# Designing a minibinder against a Xanthocytophaga NTF2 family protein

This site asks one binder to match very different kinds of chemistry. The target, a nuclear transport factor 2 family protein from Xanthocytophaga, presents a largely greasy helical stretch, then polar amides, then mixed charges beside a strand. A 92-residue minibinder lies along it, using two helices and the loop between them. All structures and binding effects here are computed, not measured, and could be mistaken.

Target sequence: MRNIHLTLLFFLCNIFLVFAQNSTFDTKDEIEKEVRSLEMRRFEMMVHKDTKGLSEILGEDLVYIHANGVLEKKSQFLETLDKGKTLYQSIQSEEVGIRVIGDAAVINGVATVRVWTAGQTLDMHLRYTDVYVRRNGKWQLISWQSTRIQP

Starting binder: PRPPPSRSRRRRRRRRRRRIRRIQRIIYRILYALMLLLARLQVLSILRKVRRRAEEGDANDPSFRQRVIERLRIIAAQTIVFTLYFAYALRQ

In silico complex, binder last:
């Protein structure tokens, strides 16, 4: 009698662990979909100069490192875009790999960016890493860094 | 202080204990079968998610593949542990 109660408890604990593991799997999958959608919307906002929308997606501690090494904080990035010093003509996403670790989502991707800056239009093929963190139920970009893929 | 049970009462207690142990073994086999069914259902659920992800053109995402592999490893480890447990318990 005692051994069968322990066996039933052991079986029930295993069932609970299975449900917890499945819940964790599904949660990460949904977060990846959410962050992927957010990244695509961010690119779209950059192309359309939606600085109001971008201000909600960009974290106050953002570090944005451009492919040429120039670093901008959130206010600088938004001002550069708002004043028309940089105009994103198109951003075409080619690869997006997302890793969710706690409240952080790390993205490794590839994109082709057509941008007008400093009197020139540049077509850049970029490999990049960026990081979103979840704060108060919202995902915000806190880091971006890219490099040019040589033709 | 309790008087010792008669020979007839001892025989009834032994028969009852034998029946209880037999019922316990049946329950153990049912629980093991349910565990194997649950493991099979988990694998099928993962394969369904992989197929769905492939239809979306996203099955090769390294993070997704690593989660699938890790989940399959956990299922295999759990199955091995429970198989050894029930093999031992049924021999007792």
């Amino acid at each position: 009698m005692r051994n069968i109660h322990l066996t039933l408890l052991f079986f029930l604990c295993n069932i609970f662990l299975v449900f917890a593991q499945n819940s964790t799997f599904d949660t990460k999958d949904e977060i990846e979909k959410e962050v992927r959608s957010l990244e695509m919307r961010r690119f779209e906002m950059m192309v359309h100069k939606d600085t109001k929308g971008l201000s909600e997606i960009l974290g106050e501690d953002l570090v944005y490192i451009h492919a040429n090494g120039v670093l901008e904080k959130k206010s600088q990035f938004l001002e550069t875009l708002d004043k028309g010093k940089t105009l994103y003509q198109s951003i075409q996403s080619e690869e997006v790999g997302i890793r969710v670790i706690g409240d952080a989502a790390v993205i490794n991707g590839v994109a082709t960016v057509r941008v007008w800056t400093a009197g020139q239009t540049l077509d850049m093929h970029l490999r990049y890493t960026d990081v979103y963190v979840r704060r108060n139920g919202k995902w915000q970009l806190i880091s971006w860094q890219s490099t040019r893929i040589q033709p | 202080p309790r008087p010792p049970p008669s020979r007839s009462r001892r025989r009834r207690r032994r028969r009852r204990r034998r029946r209880i142990r037999r019922i316990q073994r049946i329950i153990y086999r049912i629980l093991y079968a349910l565990m194997l069914l649950l493991a099979r259902l988990q694998v099928l659920s993962i394969l369904r998610k992989v197929r769905r992800r492939a239809e979306e053109g996203d099955a090769n995402d390294p993070s997704f593949r690593q989660r699938v592999i890790e989940r399959l490893r956990i299922i295999a480890a759990q199955t091995i542990v429970f198989t050894l447990y029930f093999a031992y318990a049924l021999r007792q």

Mutations are always in the binder. Each mutant is built on and compared with the working design, the best so far, beginning with the starting binder.

## 1. R53F and R67D

Status of R53F with R67D: predicted affinity greatly diminished. Both arginines originally form salt bridges with target Asp29 and Glu32, and Arg67 also rests against target Phe25 and Lys28. The mutant has no reliable pose, but removing both positive charges and adding an acid plausibly clashes with this acidic patch. Neither mutation is kept.

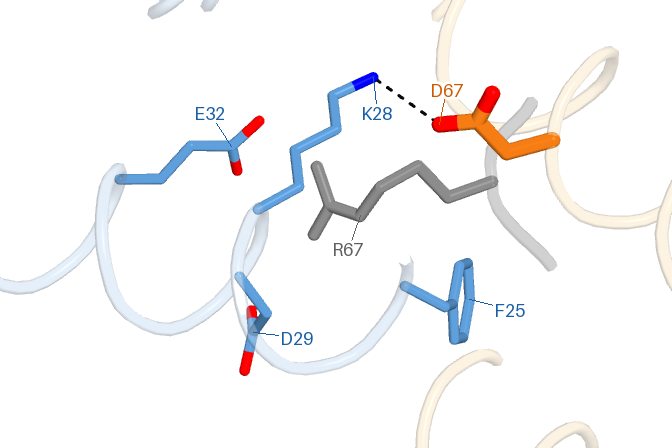
R67D near target Phe25, Lys28, Asp29 and Glu32, with the old side chain gray, the new one orange and target residues blue. The close-ups each come from a single predicted structure, whose polar contacts are dashed; the description keeps to bonds found in a majority of the models.

## 2. L34Y and Y85I

The annotation for L34Y with Y85I is strongly affinity-reducing, as modelled. Binder Leu34 lies against target Phe11, while Tyr85 hydrogen-bonds to target Thr7 and covers Thr7 and Phe10. Isoleucine offers neither ring nor hydroxyl, though the mutant's placement is too uncertain to confirm a cause. The starting binder stays.

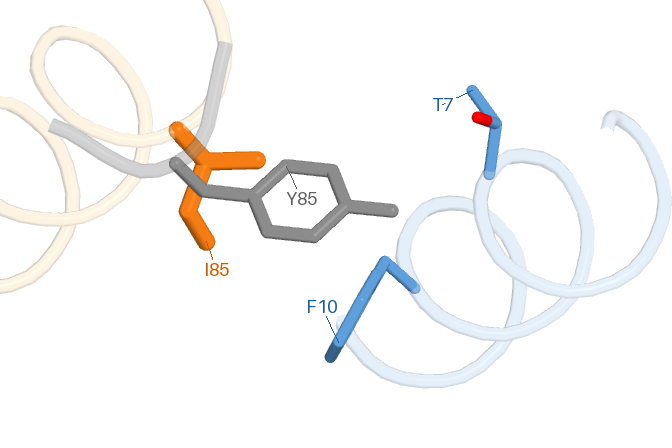
Y85I beside target Thr7 and Phe10.

## 3. I27L and F64L

I27L and F64L, applied together, yield a predicted looser binder. Binder Ile27 meets target Ile4, and Phe64 meets target Phe25. Both replacements remain hydrophobic, so shape may matter, but no dependable pose emerges to show how. The pair is dropped.

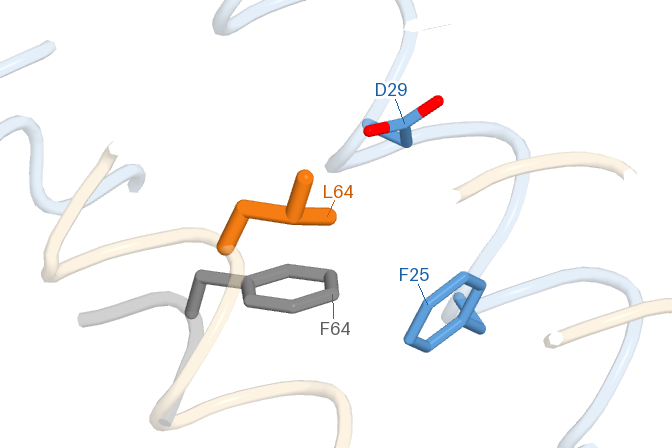
F64L beside target Phe25 and Asp29.

## 4. R71Q and A89M

With R71Q and A89M, the modelled complex seems more tightly bound. Binder Arg71 hydrogen-bonds to target Gln21 and Asn22, whereas Gln71 only grazes them and Phe25. Met89 reaches target Asn3, where alanine has no lasting contact. That added reach may help, as may a neutral residue at 71. This becomes the working design.

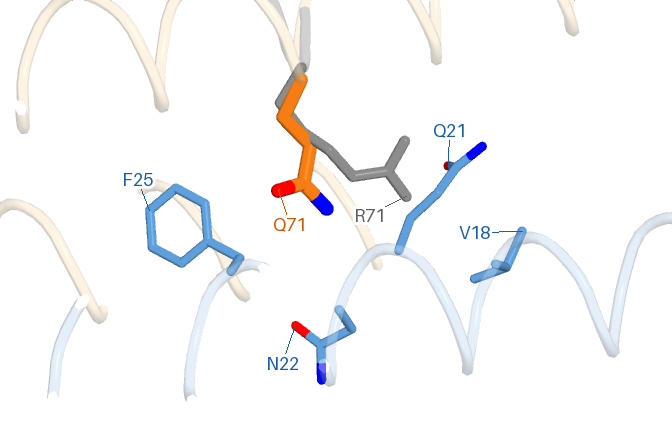
R71Q among target Val18, Gln21, Asn22 and Phe25.

## 5. D61N and I74N

The D61N and I74N variant shows better predicted binding. Binder Asp61 pairs with target Arg36 but sits close to the like-charged Glu32. Asn61 only brushes this area, giving up the salt bridge and probably the repulsion too. Asn74 settles against target Gln21, which isoleucine now hardly reaches, and binder Gln78 gains a hydrogen bond to Gln21. Both mutations carry forward.

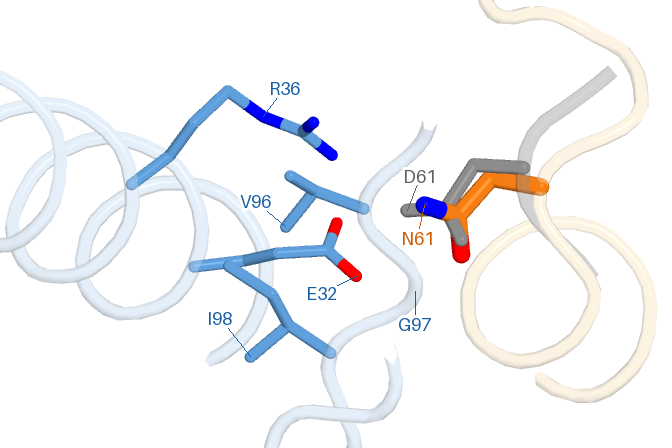
D61N near target Glu32, Arg36, Val96, Gly97 and Ile98.

## 6. K49E and V81K

When K49E and V81K go in, predicted affinity falls sharply. Binder Lys49 lies across target Phe25 and forms a salt bridge with Asp26, while Val81 skims target Phe10. No trustworthy pose results. Glutamate probably repels Asp26, and lysine may be a poor neighbour for the greasy ring. Both are discarded.

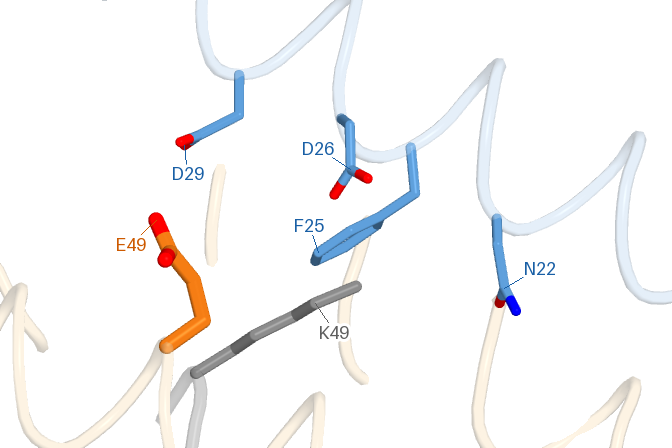
K49E near target Asn22, Phe25, Asp26 and Asp29.

## 7. L38N and Y85Q

Status of L38N with Y85Q: computed affinity much diminished. Asn38 largely gives up leucine's packing on target Val18. Gln85 still meets target Phe10 but loses tyrosine's hydrogen bond and packing at Thr7, which binder Phe86 also leaves. Binder Lys49 replaces Gln71 in bonding to target Asn22. Small amides seem poor cover for this mostly nonpolar stretch, and the working design stands.

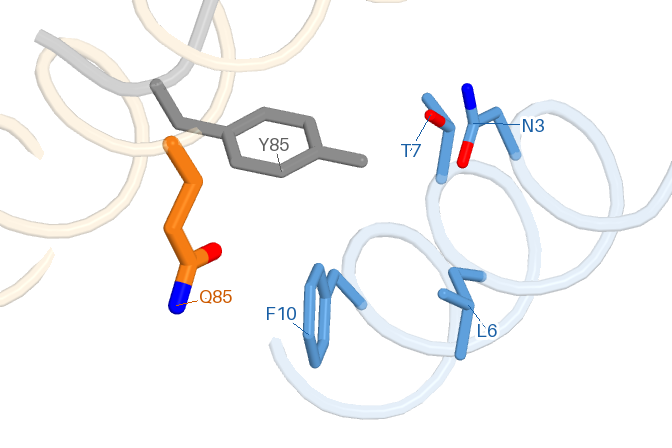
Y85Q near target Asn3, Leu6, Thr7 and Phe10.

## 8. Q42L and Q78S

The predicted annotation for Q42L with Q78S is affinity-reducing. Leu42 rests on target Val18 just as glutamine does. The shorter Ser78 hydrogen-bonds to target Asn14 instead of Gln21, and binder Lys49 gains a bond to target Asn22. These exchanges do not clearly explain the decline. Neither mutation is retained.

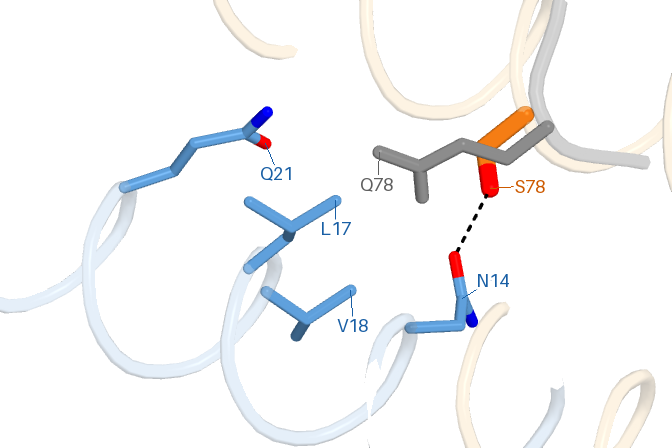
Q78S among target Asn14, Leu17, Val18 and Gln21.

## 9. Q24E and N74Q

Q24E and N74Q yield a binder predicted to be about equivalent to the working design. Glu24 keeps glutamine's contact with target Ile4 and adds a hydrogen bond to the target's Met1 backbone. Gln74 hydrogen-bonds to target Gln21 where asparagine simply packs, and binder Phe64 gains contact with target Asp29. Exposed hydrogen bonds may add little because water competes for them. The working design is unchanged.

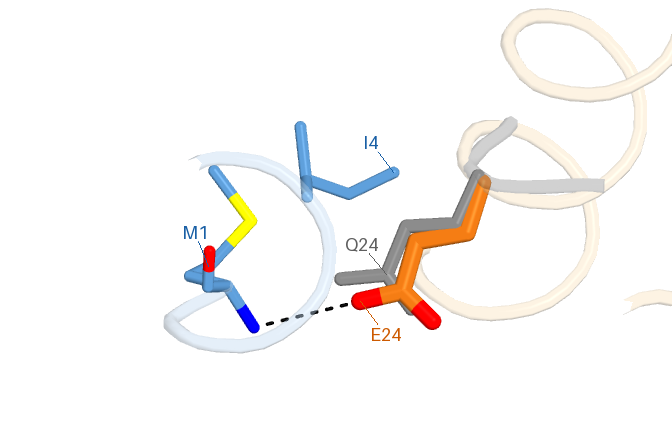
Q24E beside target Met1 and Ile4.

## 10. S63G and F82V

With S63G and F82V, the complex seems more tightly bound in the prediction. Binder Ser63 bonds to the target's Ile98 backbone and touches Arg99, but glycine makes only glancing contact. Val82 keeps target Phe10 while releasing Asn14.

Elsewhere, binder Met35 gains target Phe11 and Asn14, and binder Pro62 meets target Gly97. Binder Leu31, Glu56 and Gln78 lose their links to target Leu8, Lys33 and Gln21, respectively. Smaller side chains may let the binder seat better. This is the new working design.

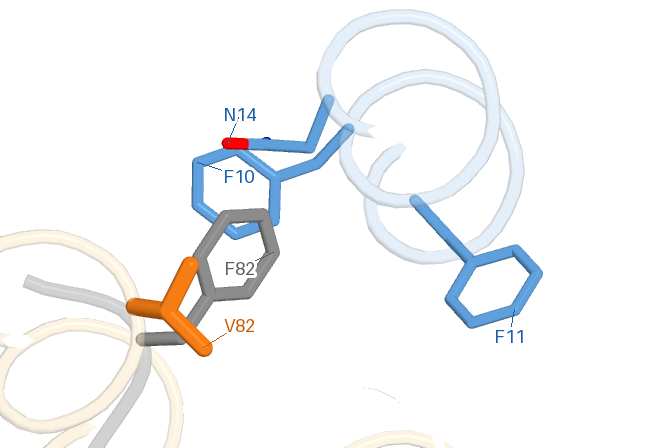
F82V near target Phe10, Phe11 and Asn14.

## 11. D58L and N61M

The D58L and N61M variant shows poorer predicted binding. Leu58 gives up aspartate's salt bridge to target Arg36, along with its awkward closeness to Glu32. Met61 loses the hydrogen bond that Asn61 now makes to Glu32. Both new side chains scarcely reach the target, suggesting that bulky hydrophobes offer little to this charged patch. They are set aside.

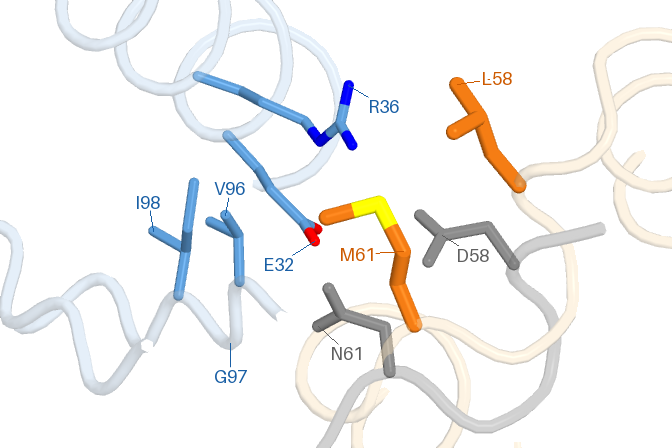
N61M and D58L near target Glu32, Arg36, Val96, Gly97 and Ile98.

## 12. V81I and Y85R

When V81I and Y85R are introduced, predicted affinity falls. Both positions keep contact with target Phe10, but Arg85 loses tyrosine's packing and hydrogen bonds at Thr7. Binder Phe86 leaves both of those target residues, although Gln78 regains target Gln21. Tyrosine's ring and hydroxyl together probably suit this spot, as the isoleucine and glutamine mutants also suggest. The working design stays.

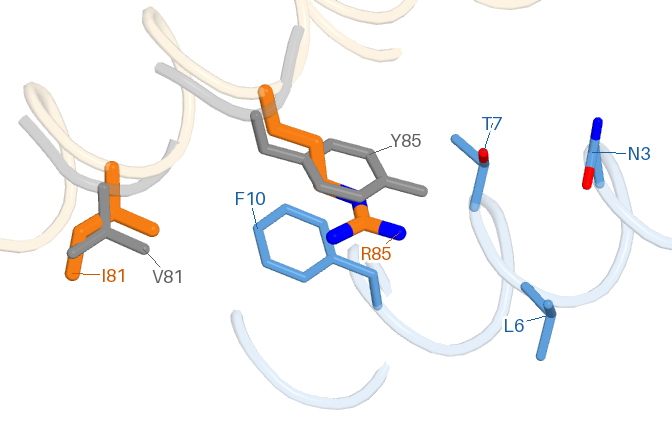
Y85R and V81I near target Asn3, Leu6, Thr7 and Phe10.

## 13. N61D and R67K

Status of N61D with R67K: predicted affinity diminished. Lys67 preserves arginine's packing and its salt bridges to target Asp29 and Glu32. Asp61 touches target Gly97 and bonds to the Ile98 backbone, but trades the hydrogen bond to Glu32 for like-charge proximity. Binder Asp58 moves off target Glu32 and Arg36, and Pro62 off Gly97. The acid at 61 is the likelier cause, though it is not isolated. Neither mutation carries forward.

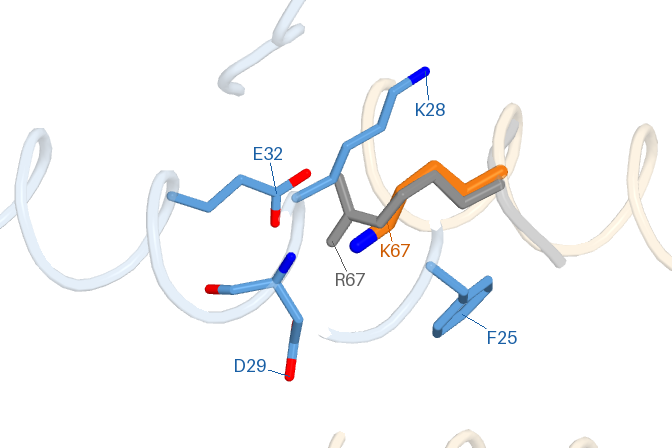
R67K against target Phe25, Lys28, Asp29 and Glu32.

## 14. R53I and Q71D

The annotation for R53I with Q71D is affinity-reducing, by prediction. Ile53 has no stable target contact, forfeiting arginine's salt bridges to Asp29 and Glu32. Asp71 still packs against target Gln21 and Phe25 but lacks the hydrogen bond that Gln71 now makes to Asn22. Either loss could matter, and both mutations are dropped.

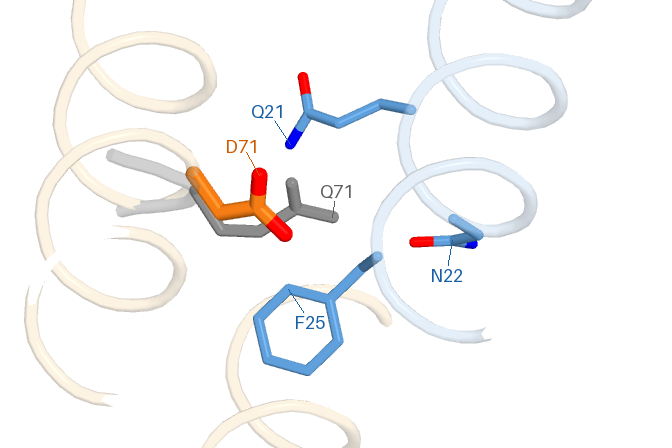
Q71D near target Gln21, Asn22 and Phe25.

## 15. I46L and D58T

I46L and D58T yield a predicted tighter binder. Leu46 reaches target Phe25, which isoleucine does not steadily contact. Thr58 only grazes target Arg36, shedding both aspartate's salt bridge and its closeness to Glu32. Binder Asn61 now hydrogen-bonds to Arg36 and packs on target Glu32 and Gly97. Because the D58L mutant also removes the acid and fares worse, the gain may depend on Leu46 or on retaining Asn61. This becomes the working design.

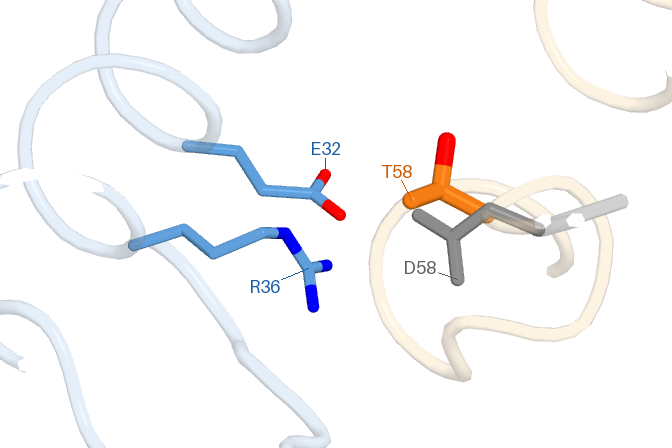
D58T near target Glu32 and Arg36.

## 16. I27L and L46F

With I27L and L46F, the computed complex seems more loosely bound. Leu27 still meets target Ile4, and Phe46 still meets target Phe25. However, binder Gln71 loses Phe25, and Asn61 swaps target Arg36 for the Val96 backbone. The larger ring may crowd its neighbours, though I27L also appears in an earlier unfavourable pair. Neither is kept.

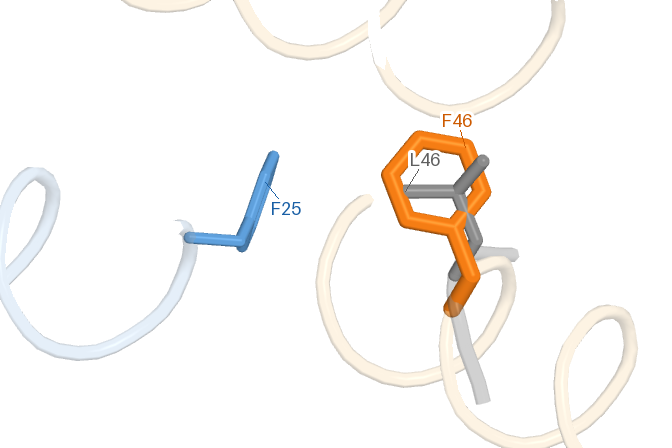
L46F against target Phe25.

## The resulting design

Mutant 15 is the best overall, predicted to bind far better than the start and with a confidently modelled interface. It carries I46L, D58T, D61N, S63G, R71Q, I74N, F82V and A89M.

Final binder: PRPPPSRSRRRRRRRRRRRIRRIQRIIYRILYALMLLLARLQVLSLLRKVRRRAEEGTANNPGFRQRVIEQLRNIAAQTIVVTLYFAYMLRQ

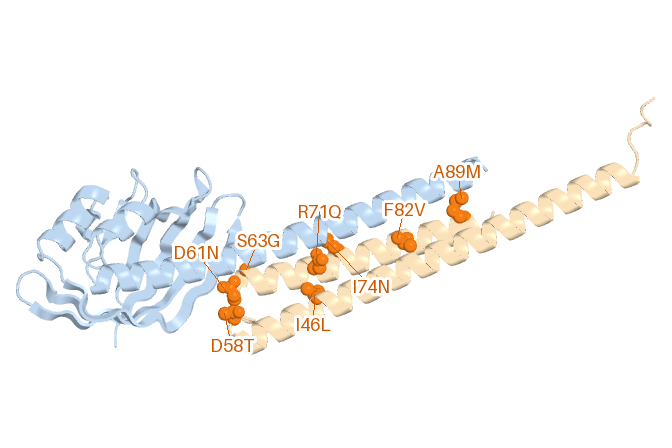
The whole final complex, with the target pale blue, the binder pale orange and side chains that differ from the start as orange spheres.

## What this target wants

Mutations come in pairs, so single-position preferences remain inferences. Along the greasy stretch, the predictions favor nonpolar cover: binder Ile27 and Tyr28 on target Ile4, Leu31, Leu34 and Met35 on Phe11, and Leu38 on Ile15 and Val18. On the binder's second helix, they favor Tyr85 at target Thr7 and Phe10, flanked by Val81, Val82 and Phe86, with Met89 reaching Asn3.

In the middle, binder Leu46, Phe64 and Val68 surround target Phe25, while neutral amides at 71, 74 and 78 meet target Gln21 and Asn22. At the charged end, the predictions favor positive side chains: binder Lys49 for target Asp26, and Arg53 and Arg67 for Asp29 and Glu32. Neutral Asn61 bonds to both target Glu32 and Arg36, with a small Thr58 nearby, and Gly63 makes a backbone hydrogen bond with target Ile98.

The predictions argue against acids at binder positions 49, 61, 67 and 71, bulky hydrophobes at 53 or in the loop, and replacing Tyr85. They also caution against assuming that similar hydrophobes are interchangeable or that extra hydrogen bonds must help.